A tryptophan in a loop just beyond a helix is the landmark of this site, which also takes in helical surface and a β-strand. The target is a CopG-family ribbon-helix-helix protein from Hyphomicrobiales, and its partner is an 81-residue minibinder. All structures and binding outcomes here are computer predictions, not measurements.

Target: MTMETEKFTVNVNKEAMAAIREEARAQGIEASALIQRAIHKLAIDTEWMDKATSTMLKAQYKTIDKFVELSKVLFATGRFDEHFVLTVFQAAMEKPELKAQYERAIGGDAYAVKLPGKTPLNMYLGWYIKNAIGAEPKVDANNQPVRAQVRGEPIQSYTLLRHSGQ

Starting binder: SLLEIASRGLSPAEQLALIILTVIRANKAERDARERGLSPEEARRVRDQAIRDYQVVLRNAGIPWDSSNVSVSDDAVAALR

Backbone model:
């Protein structure tokens, strides 16, 4: 099933926004990610969202949390290069429990190519993996993110990373 | 319930998210009113009343909200039911 998204604009008092940025900085994630997750969590908790959507979002955030945990372990043990996003995915597939959790979140086989929720989740996973280790996108001469394309993997397109502390 | 969730000690991001959700839900109420055939002015009053009701609930739960502190575009149509 395709999970639809919608963009909207919000104006926020500067002092409130500063508090949110401080919270995001303390957690090592983007303010936008922090706000988005809070919106989803509270929409689930208020039961203002249908059960199928709530179940899928919960599975996706559980998968994100496990990939973040794995990313921190792999980085701490020196497994970083510019293909780190792929490295995390490959390591996750070697762990049966984590592979099964990822498959629950995408609604099918990890290597299937026609799962509607898979590409959006993989984009979020790439973003959370980058943030988990404090990495930056590798950029070209025009300051545009450099991406990799690969075949035969659970993720087929991802941003190359760089890390000043490696 | 909204009051129960609001009273449990929310972080700054969670407080903002809850306010955003209540505004989005009020905007949905306005849209639904217009789809039922109410005039734009009548539908706006439905929205405004919902916002006032949410503000009272959140304020009583210790989440200070003034309409000048947060606004959401009228086009924010919730994936909410």
């Amino acid at each position: 099933m395709t999970m639809e998204t919608e963009k909207f604009t919000v104006n926020v008092n500067k002092e409130a926004m500063a508090a949110i940025r401080e919270e995001a900085r303390a957690q090592g994630i983007e303010a936008s990610a922090l706000i988005q997750r809070a919106i989803h969590k509270l929409a689930i908790d208020t039961e203002w969202m249908d059960k199928a959507t709530s179940t899928m979002l919960k599975a996706q955030y559980k998968t994100i949390d496990k990939f973040v945990e794995l990313s921190k372990v792999l980085f701490a043990t020196g497994r970083f290069d510019e293909h780190f996003v792929l490295t995390v995915f490959q390591a996750a597939m070697e762990k049966p429990e984590l592979k099964a959790q990822y498959e629950r979140a995408i609604g099918g086989d990890a290597y299937a190519v026609k799962l509607p929720g898979k590409t959006p989740l993989n984009m979020y996973l790439g973003w959370y993996i980058k943030n988990a280790i404090g990495a930056e996108p590798k950029v070209d001469a025009n300051n545009q993110p450099v991406r990799a394309q690969v075949r035969g993997e659970p993720i087929q397109s991802y941003t190359l990373l760089r890390h000043s502390g490696q | 319930s909204l009051l129960e969730i609001a009273s449990r000690g929310l972080s700054p991001a969670e407080q903002l998210a809850l306010i955003i959700l209540t505004v989005i839900r009020a905007n949905k109420a306005e849209r639904d009113a217009r789809e039922r055939g109410l005039s734009p002015e009548e539908a706006r009053r439905v929205r405004d009343q919902a916002i006032r009701d949410y503000q009272v609930v959140l304020r009583n739960a210790g989440i200070p909200w003034d309409s000048s502190n947060v606004s959401v575009s009228d086009d924010a149509v919730a994936a909410l039911r």

Initially, the binder's second helix lies against the target's helices, its strand pairs with target T9 to N13, and several side chains meet target W48. Replacements are always in the binder, and each trial is built on and compared with the best design so far.

Trial 1. What does L18F+R81K do?

Prediction: Modelled affinity falls sharply. Binder L18, in the second helix, rests on target L42, and the terminal R81 on target M49 and D50. The variant cannot be placed reliably, and the larger ring and shorter basic side chain cannot be judged separately.

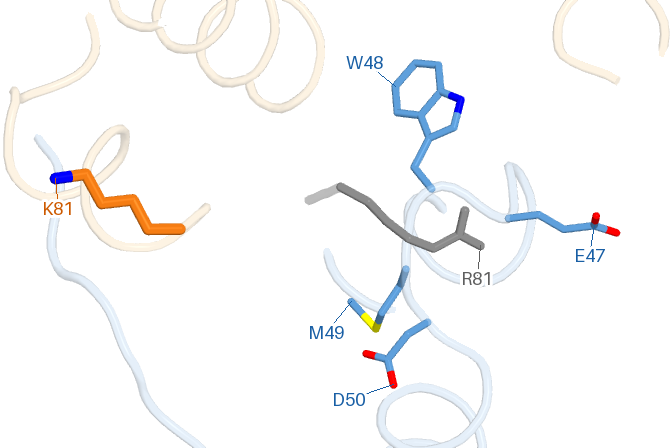
R81K, overlaid on the earlier pose near target W48, M49 and D50, with the old side chain gray, the new one orange and target residues blue. Only one of the repeated predictions is pictured each time, with dashes for its possible hydrogen bonds; a bond that most other predictions lack is treated as absent in the text.

Trial 2. How does L2M, in the first helix, fare?

Prediction: It is expected to be a weaker binder. Binder L2 lies against target W48, while the variant's position is uncertain. Branched leucine may fit the ring better than flexible methionine.

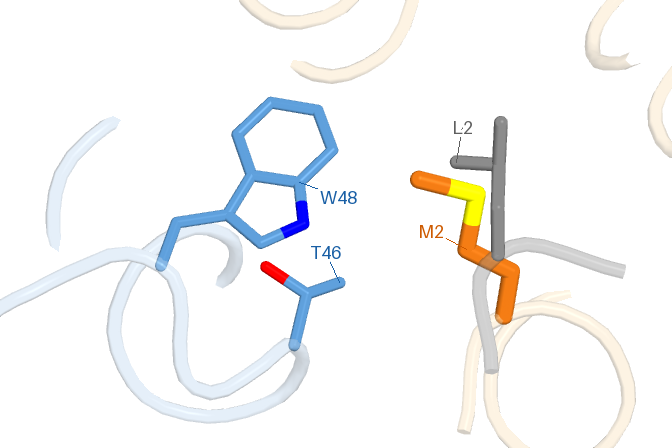
L2M beside target T46 and W48.

Trial 3. What follows from R25L+A76I?

Prediction: The modelled interface deteriorates badly, leaving no dependable pose. Binder R25, in the second helix, meets target W48, and loop residue A76 meets target F8. Losing arginine's reach or crowding alanine's space could each be responsible.

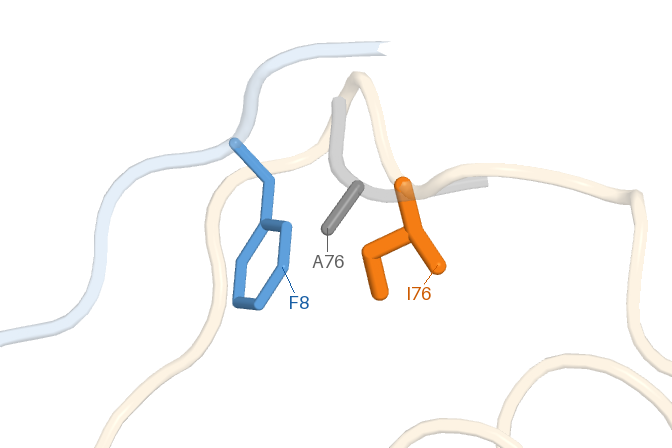
A76I beside target F8.

Trial 4. What about I5F, in the first helix?

Prediction: Computed affinity is much lower. Binder I5 sits against target D45 and T46. The variant has no convincing placement, perhaps because a rigid ring is too bulky there.

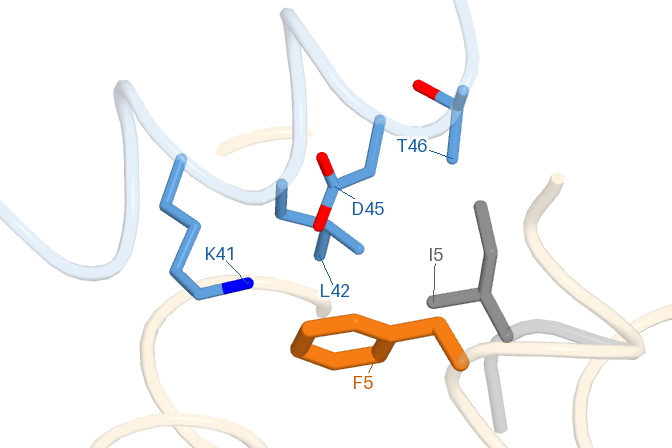
I5F near target K41, L42, D45 and T46.

Trial 5. What is the effect of I5Q+V72A?

Prediction: The pair is computed to be strongly unfavorable, and its pose is unresolved. Binder I5 turns polar beside target D45 and T46, while strand residue V72, which covers target F8 and V10, shrinks. Either could cost hydrophobic packing.

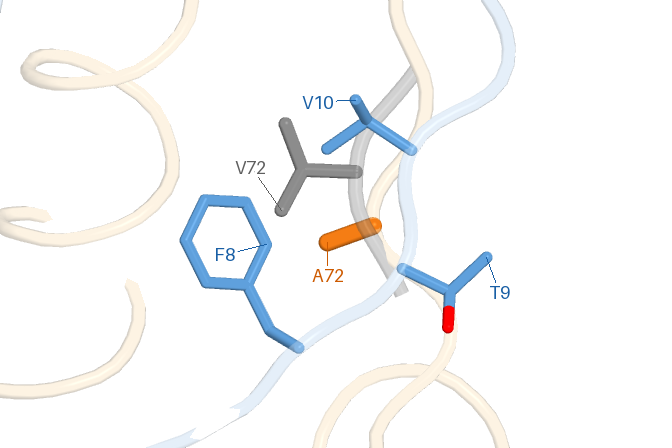
V72A beside target F8, T9 and V10.

Trial 6. How does V77I, in the binder's tail, compare?

Prediction: Modelled affinity falls. Neither side chain touches the target consistently, but the backbone hydrogen bond from binder S73 to target T9 disappears. The added bulk may disturb the nearby strand.

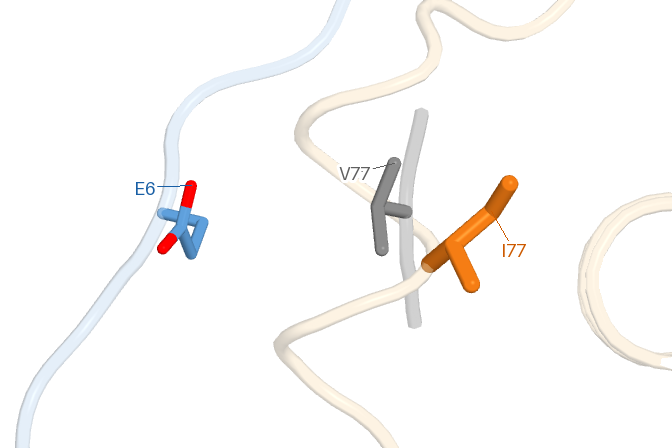
V77I near target E6.

Trial 7. What comes of A13G+V77P?

Prediction: A far weaker binder is expected, with no trustworthy pose. Binder A13 touches target L34 and hydrogen-bonds through its backbone to target E23; binder V77 has no lasting contact. Glycine could loosen the second helix, or proline could redirect the tail.

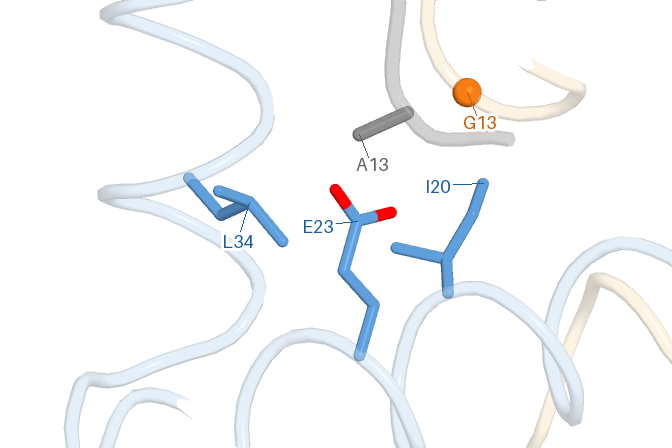
A13G, overlaid on the earlier pose near target I20, E23 and L34.

Trial 8. What does V72A do alone?

Prediction: Computed affinity drops steeply, and the model cannot settle on a complex. Alanine probably leaves a gap where valine covers target F8 and V10. This replacement could account for trial 5, so the effect of I5Q remains unknown.

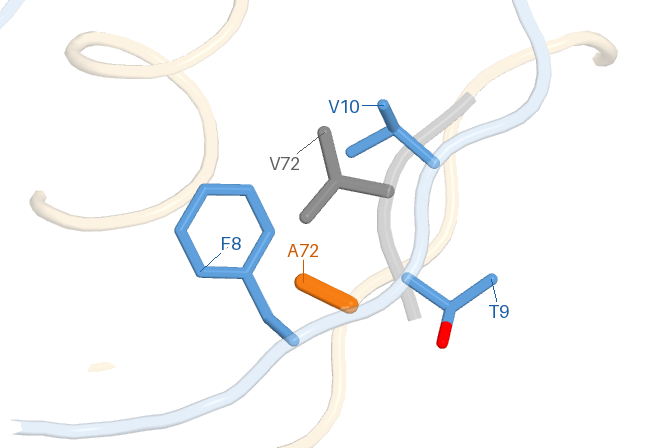
V72A alone, beside target F8, T9 and V10.

Trial 9. How does E14W, in the second helix, fare?

Prediction: The modelled interface is much poorer. Binder E14 only grazes target A38, K41 and L42, yet the variant has no reliable pose. Tryptophan may crowd this edge, and it removes a negative charge near the lysine.

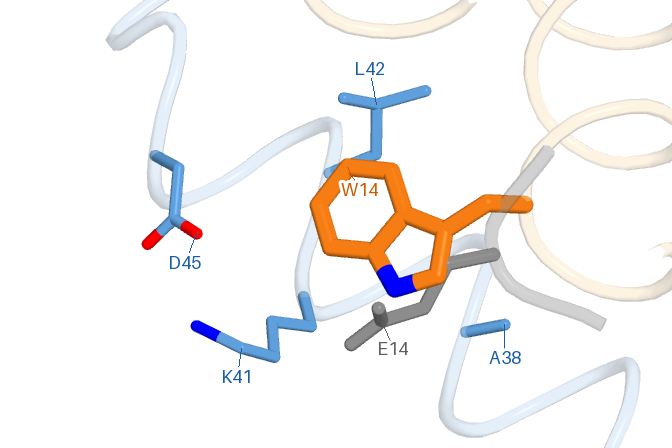
E14W near target A38, K41, L42 and D45.

Trial 10. What happens with S73E, in the strand?

Prediction: The replacement is computed to be unfavorable. Serine and glutamate both make the backbone hydrogen bond to target T9, so the contacts do not explain the decline.

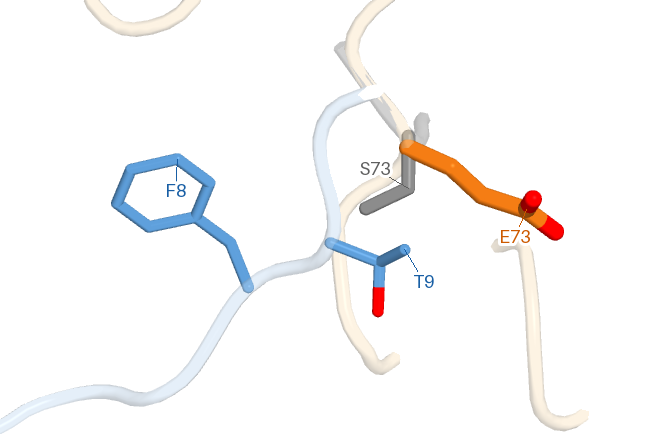
S73E beside target F8 and T9.

Trial 11. What is the result of R8E+R81E?

Prediction: Expected affinity plunges, and the pose becomes uncertain. Binder loop residue R8 forms a salt bridge with target D45, despite lying near target K41, and binder R81 rests on target M49 and D50. Both glutamates would face aspartates, so repulsion is plausible at either position.

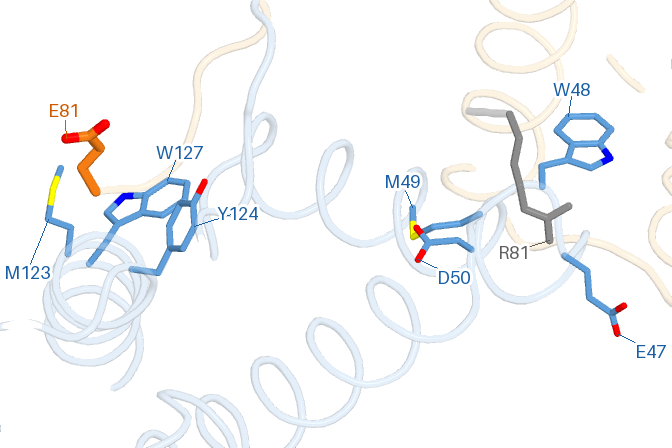
R81E, overlaid on the earlier pose near target E47, W48, M49 and D50.

Trial 12. What about R59S+A76D?

Prediction: This is expected to be a much weaker binder, with no clear placement. Binder R59, in the third helix, makes no regular target contact, while binder A76 touches target F8. A charge beside that ring may be costly, though R59S could also affect the fold.

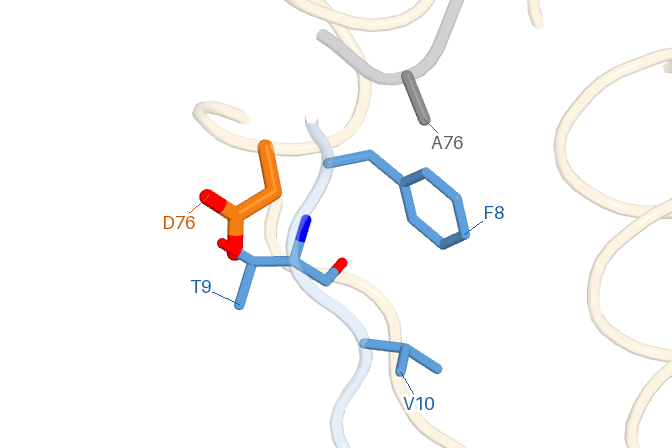
A76D, overlaid on the earlier pose near target F8, T9 and V10.

Trial 13. What does P12K+R25I do?

Prediction: Modelled affinity is far lower, and no pose is dependable. Binder P12 starts the second helix against target A19, and binder R25 reaches target W48. Both trials replacing R25 so far fare badly, but neither isolates it.

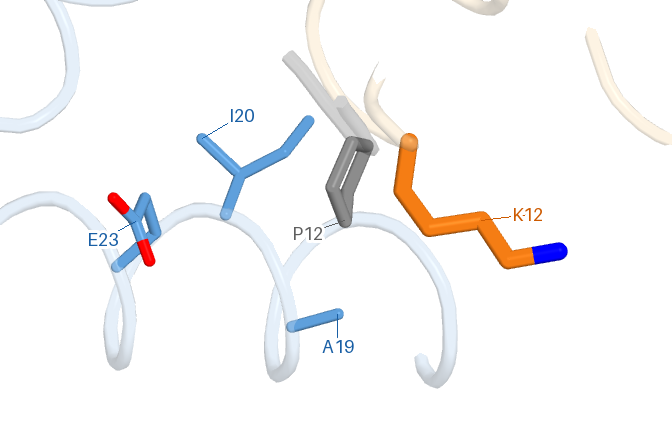
P12K near target A19, I20 and E23.

Trial 14. How does A79W, in the tail, compare?

Prediction: Computed affinity rises. Alanine has no consistent target contact, whereas tryptophan reaches target A43 and M49, probably covering spare hydrophobic surface. Binder T22 also gains contact with target W48, while binder L21 loses target I39. A79W is carried forward into the best design so far.

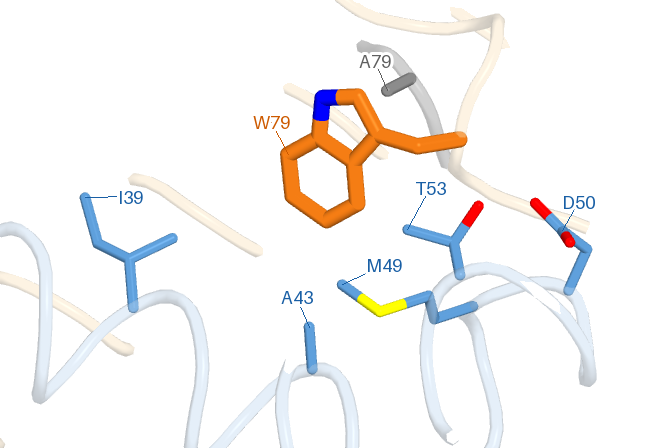
A79W near target I39, A43, M49, D50 and T53.

Trial 15. What follows from L18Y+I24Q, both in the second helix?

Prediction: The modelled interface deteriorates greatly. Tyrosine keeps leucine's contact with target L42, and glutamine brushes target F8, which binder I24 no longer steadily touches. Binder L21 regains target I39, but binder T22 loses target W48. Bulk at 18 or polarity at 24 may unsettle the helix.

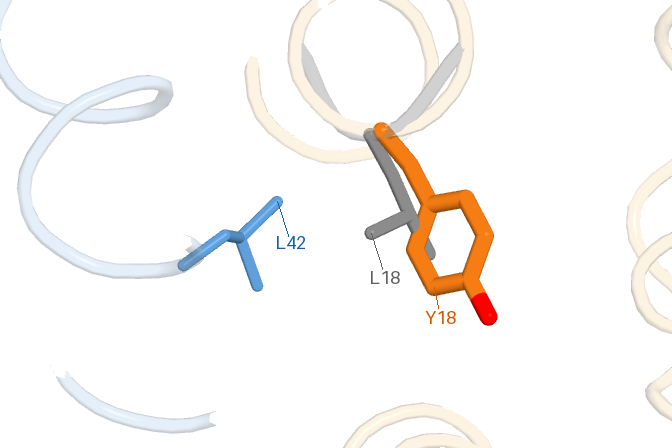
L18Y beside target L42.

Trial 16. What is the effect of E14M?

Prediction: It is computed to be highly unfavorable. Methionine presses on target A38, K41 and L42, where glutamate makes only glancing contact. However, binder A13 loses target I20, and binder T22 loses target W48. As with E14W, a hydrophobic side chain may displace the helix or forfeit a useful charge.

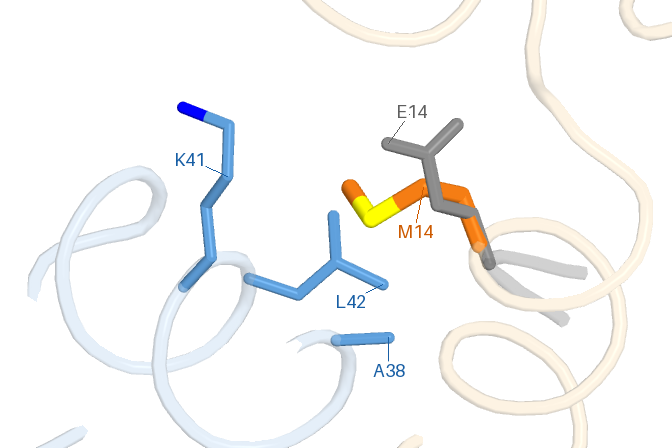
E14M beside target A38, K41 and L42.

Trial 17. What comes of R25T+W79V?

Prediction: Expected affinity falls a long way, and the complex cannot be modelled with confidence. Both side chains shorten, probably giving up binder R25's contact with target W48 and binder W79's with target A43 and M49. Their individual costs are unknown.

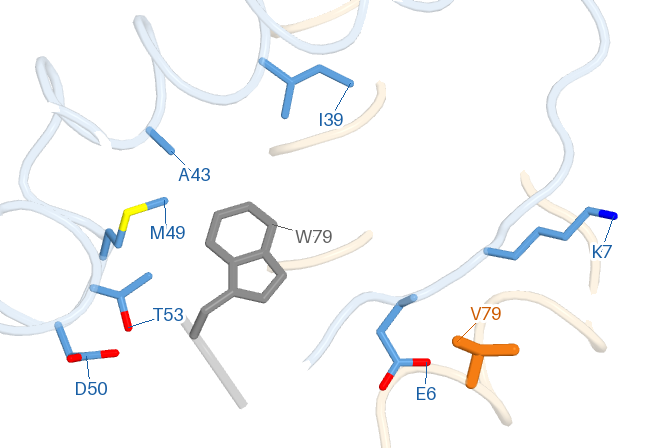
W79V, overlaid on the earlier pose near target I39, A43, M49 and T53.

Trial 18. How does I24M+D74V fare?

Prediction: It is expected to be a stronger binder. Binder position 24 has no steady target contact before or after. Just past the strand, V74 packs against target F8, which D74 does not. Binder V77 gains target E6 and binder R81 hydrogen-bonds to target E47's backbone, while binder I20 loses target V10. Valine's nonpolar contact is a plausible cause, but neither replacement is tested alone. Both are kept.

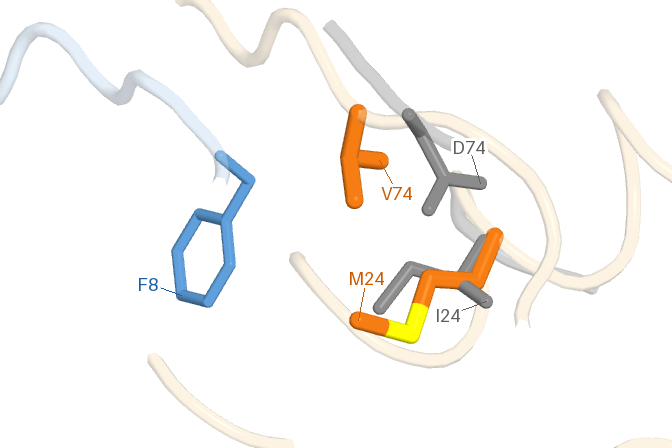
D74V and I24M, with target F8.

The best design overall carries I24M+D74V+A79W. Its predicted affinity is far higher than the starting design's, and its interface is modelled with confidence.

Final binder: SLLEIASRGLSPAEQLALIILTVMRANKAERDARERGLSPEEARRVRDQAIRDYQVVLRNAGIPWDSSNVSVSVDAVAWLR

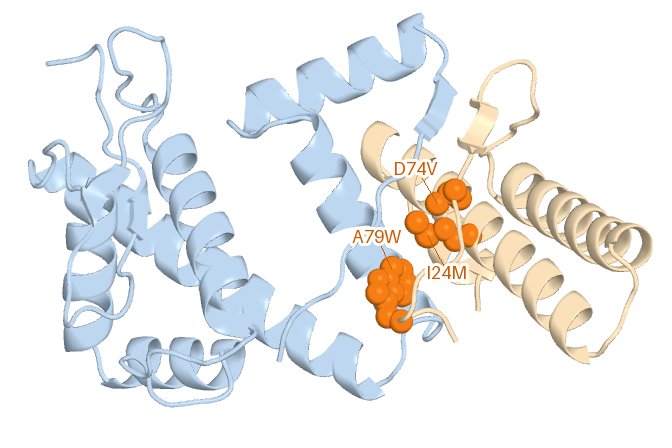
The final complex, with the target pale blue, the binder pale orange and side chains that differ from the start as orange spheres.

The predictions favor a hydrophobic second helix, with binder A13, L16, A17, L18, I20 and L21 covering target I20, L34, I35, A38, I39 and L42. Target W48 is surrounded by binder L2, L21, T22, R25, Y54, L80 and R81. The binder's backbone at 69, 71 and 73 pairs with the target's strand, with valines at 72 and 74 against target V10 and F8. A large aromatic at binder 79 suits target A43, M49 and T53.

They also favor keeping binder L2 and I5, serine at 73, valine at 77 and glutamate at 14. Avoid shrinking binder V72, placing a ring at 5 or putting large hydrophobic residues at 14. Evidence from paired replacements, which is less certain, argues against aromatics at binder 18, shorter side chains at 25, and acids at 8 and 81, where arginines face target D45 and D50.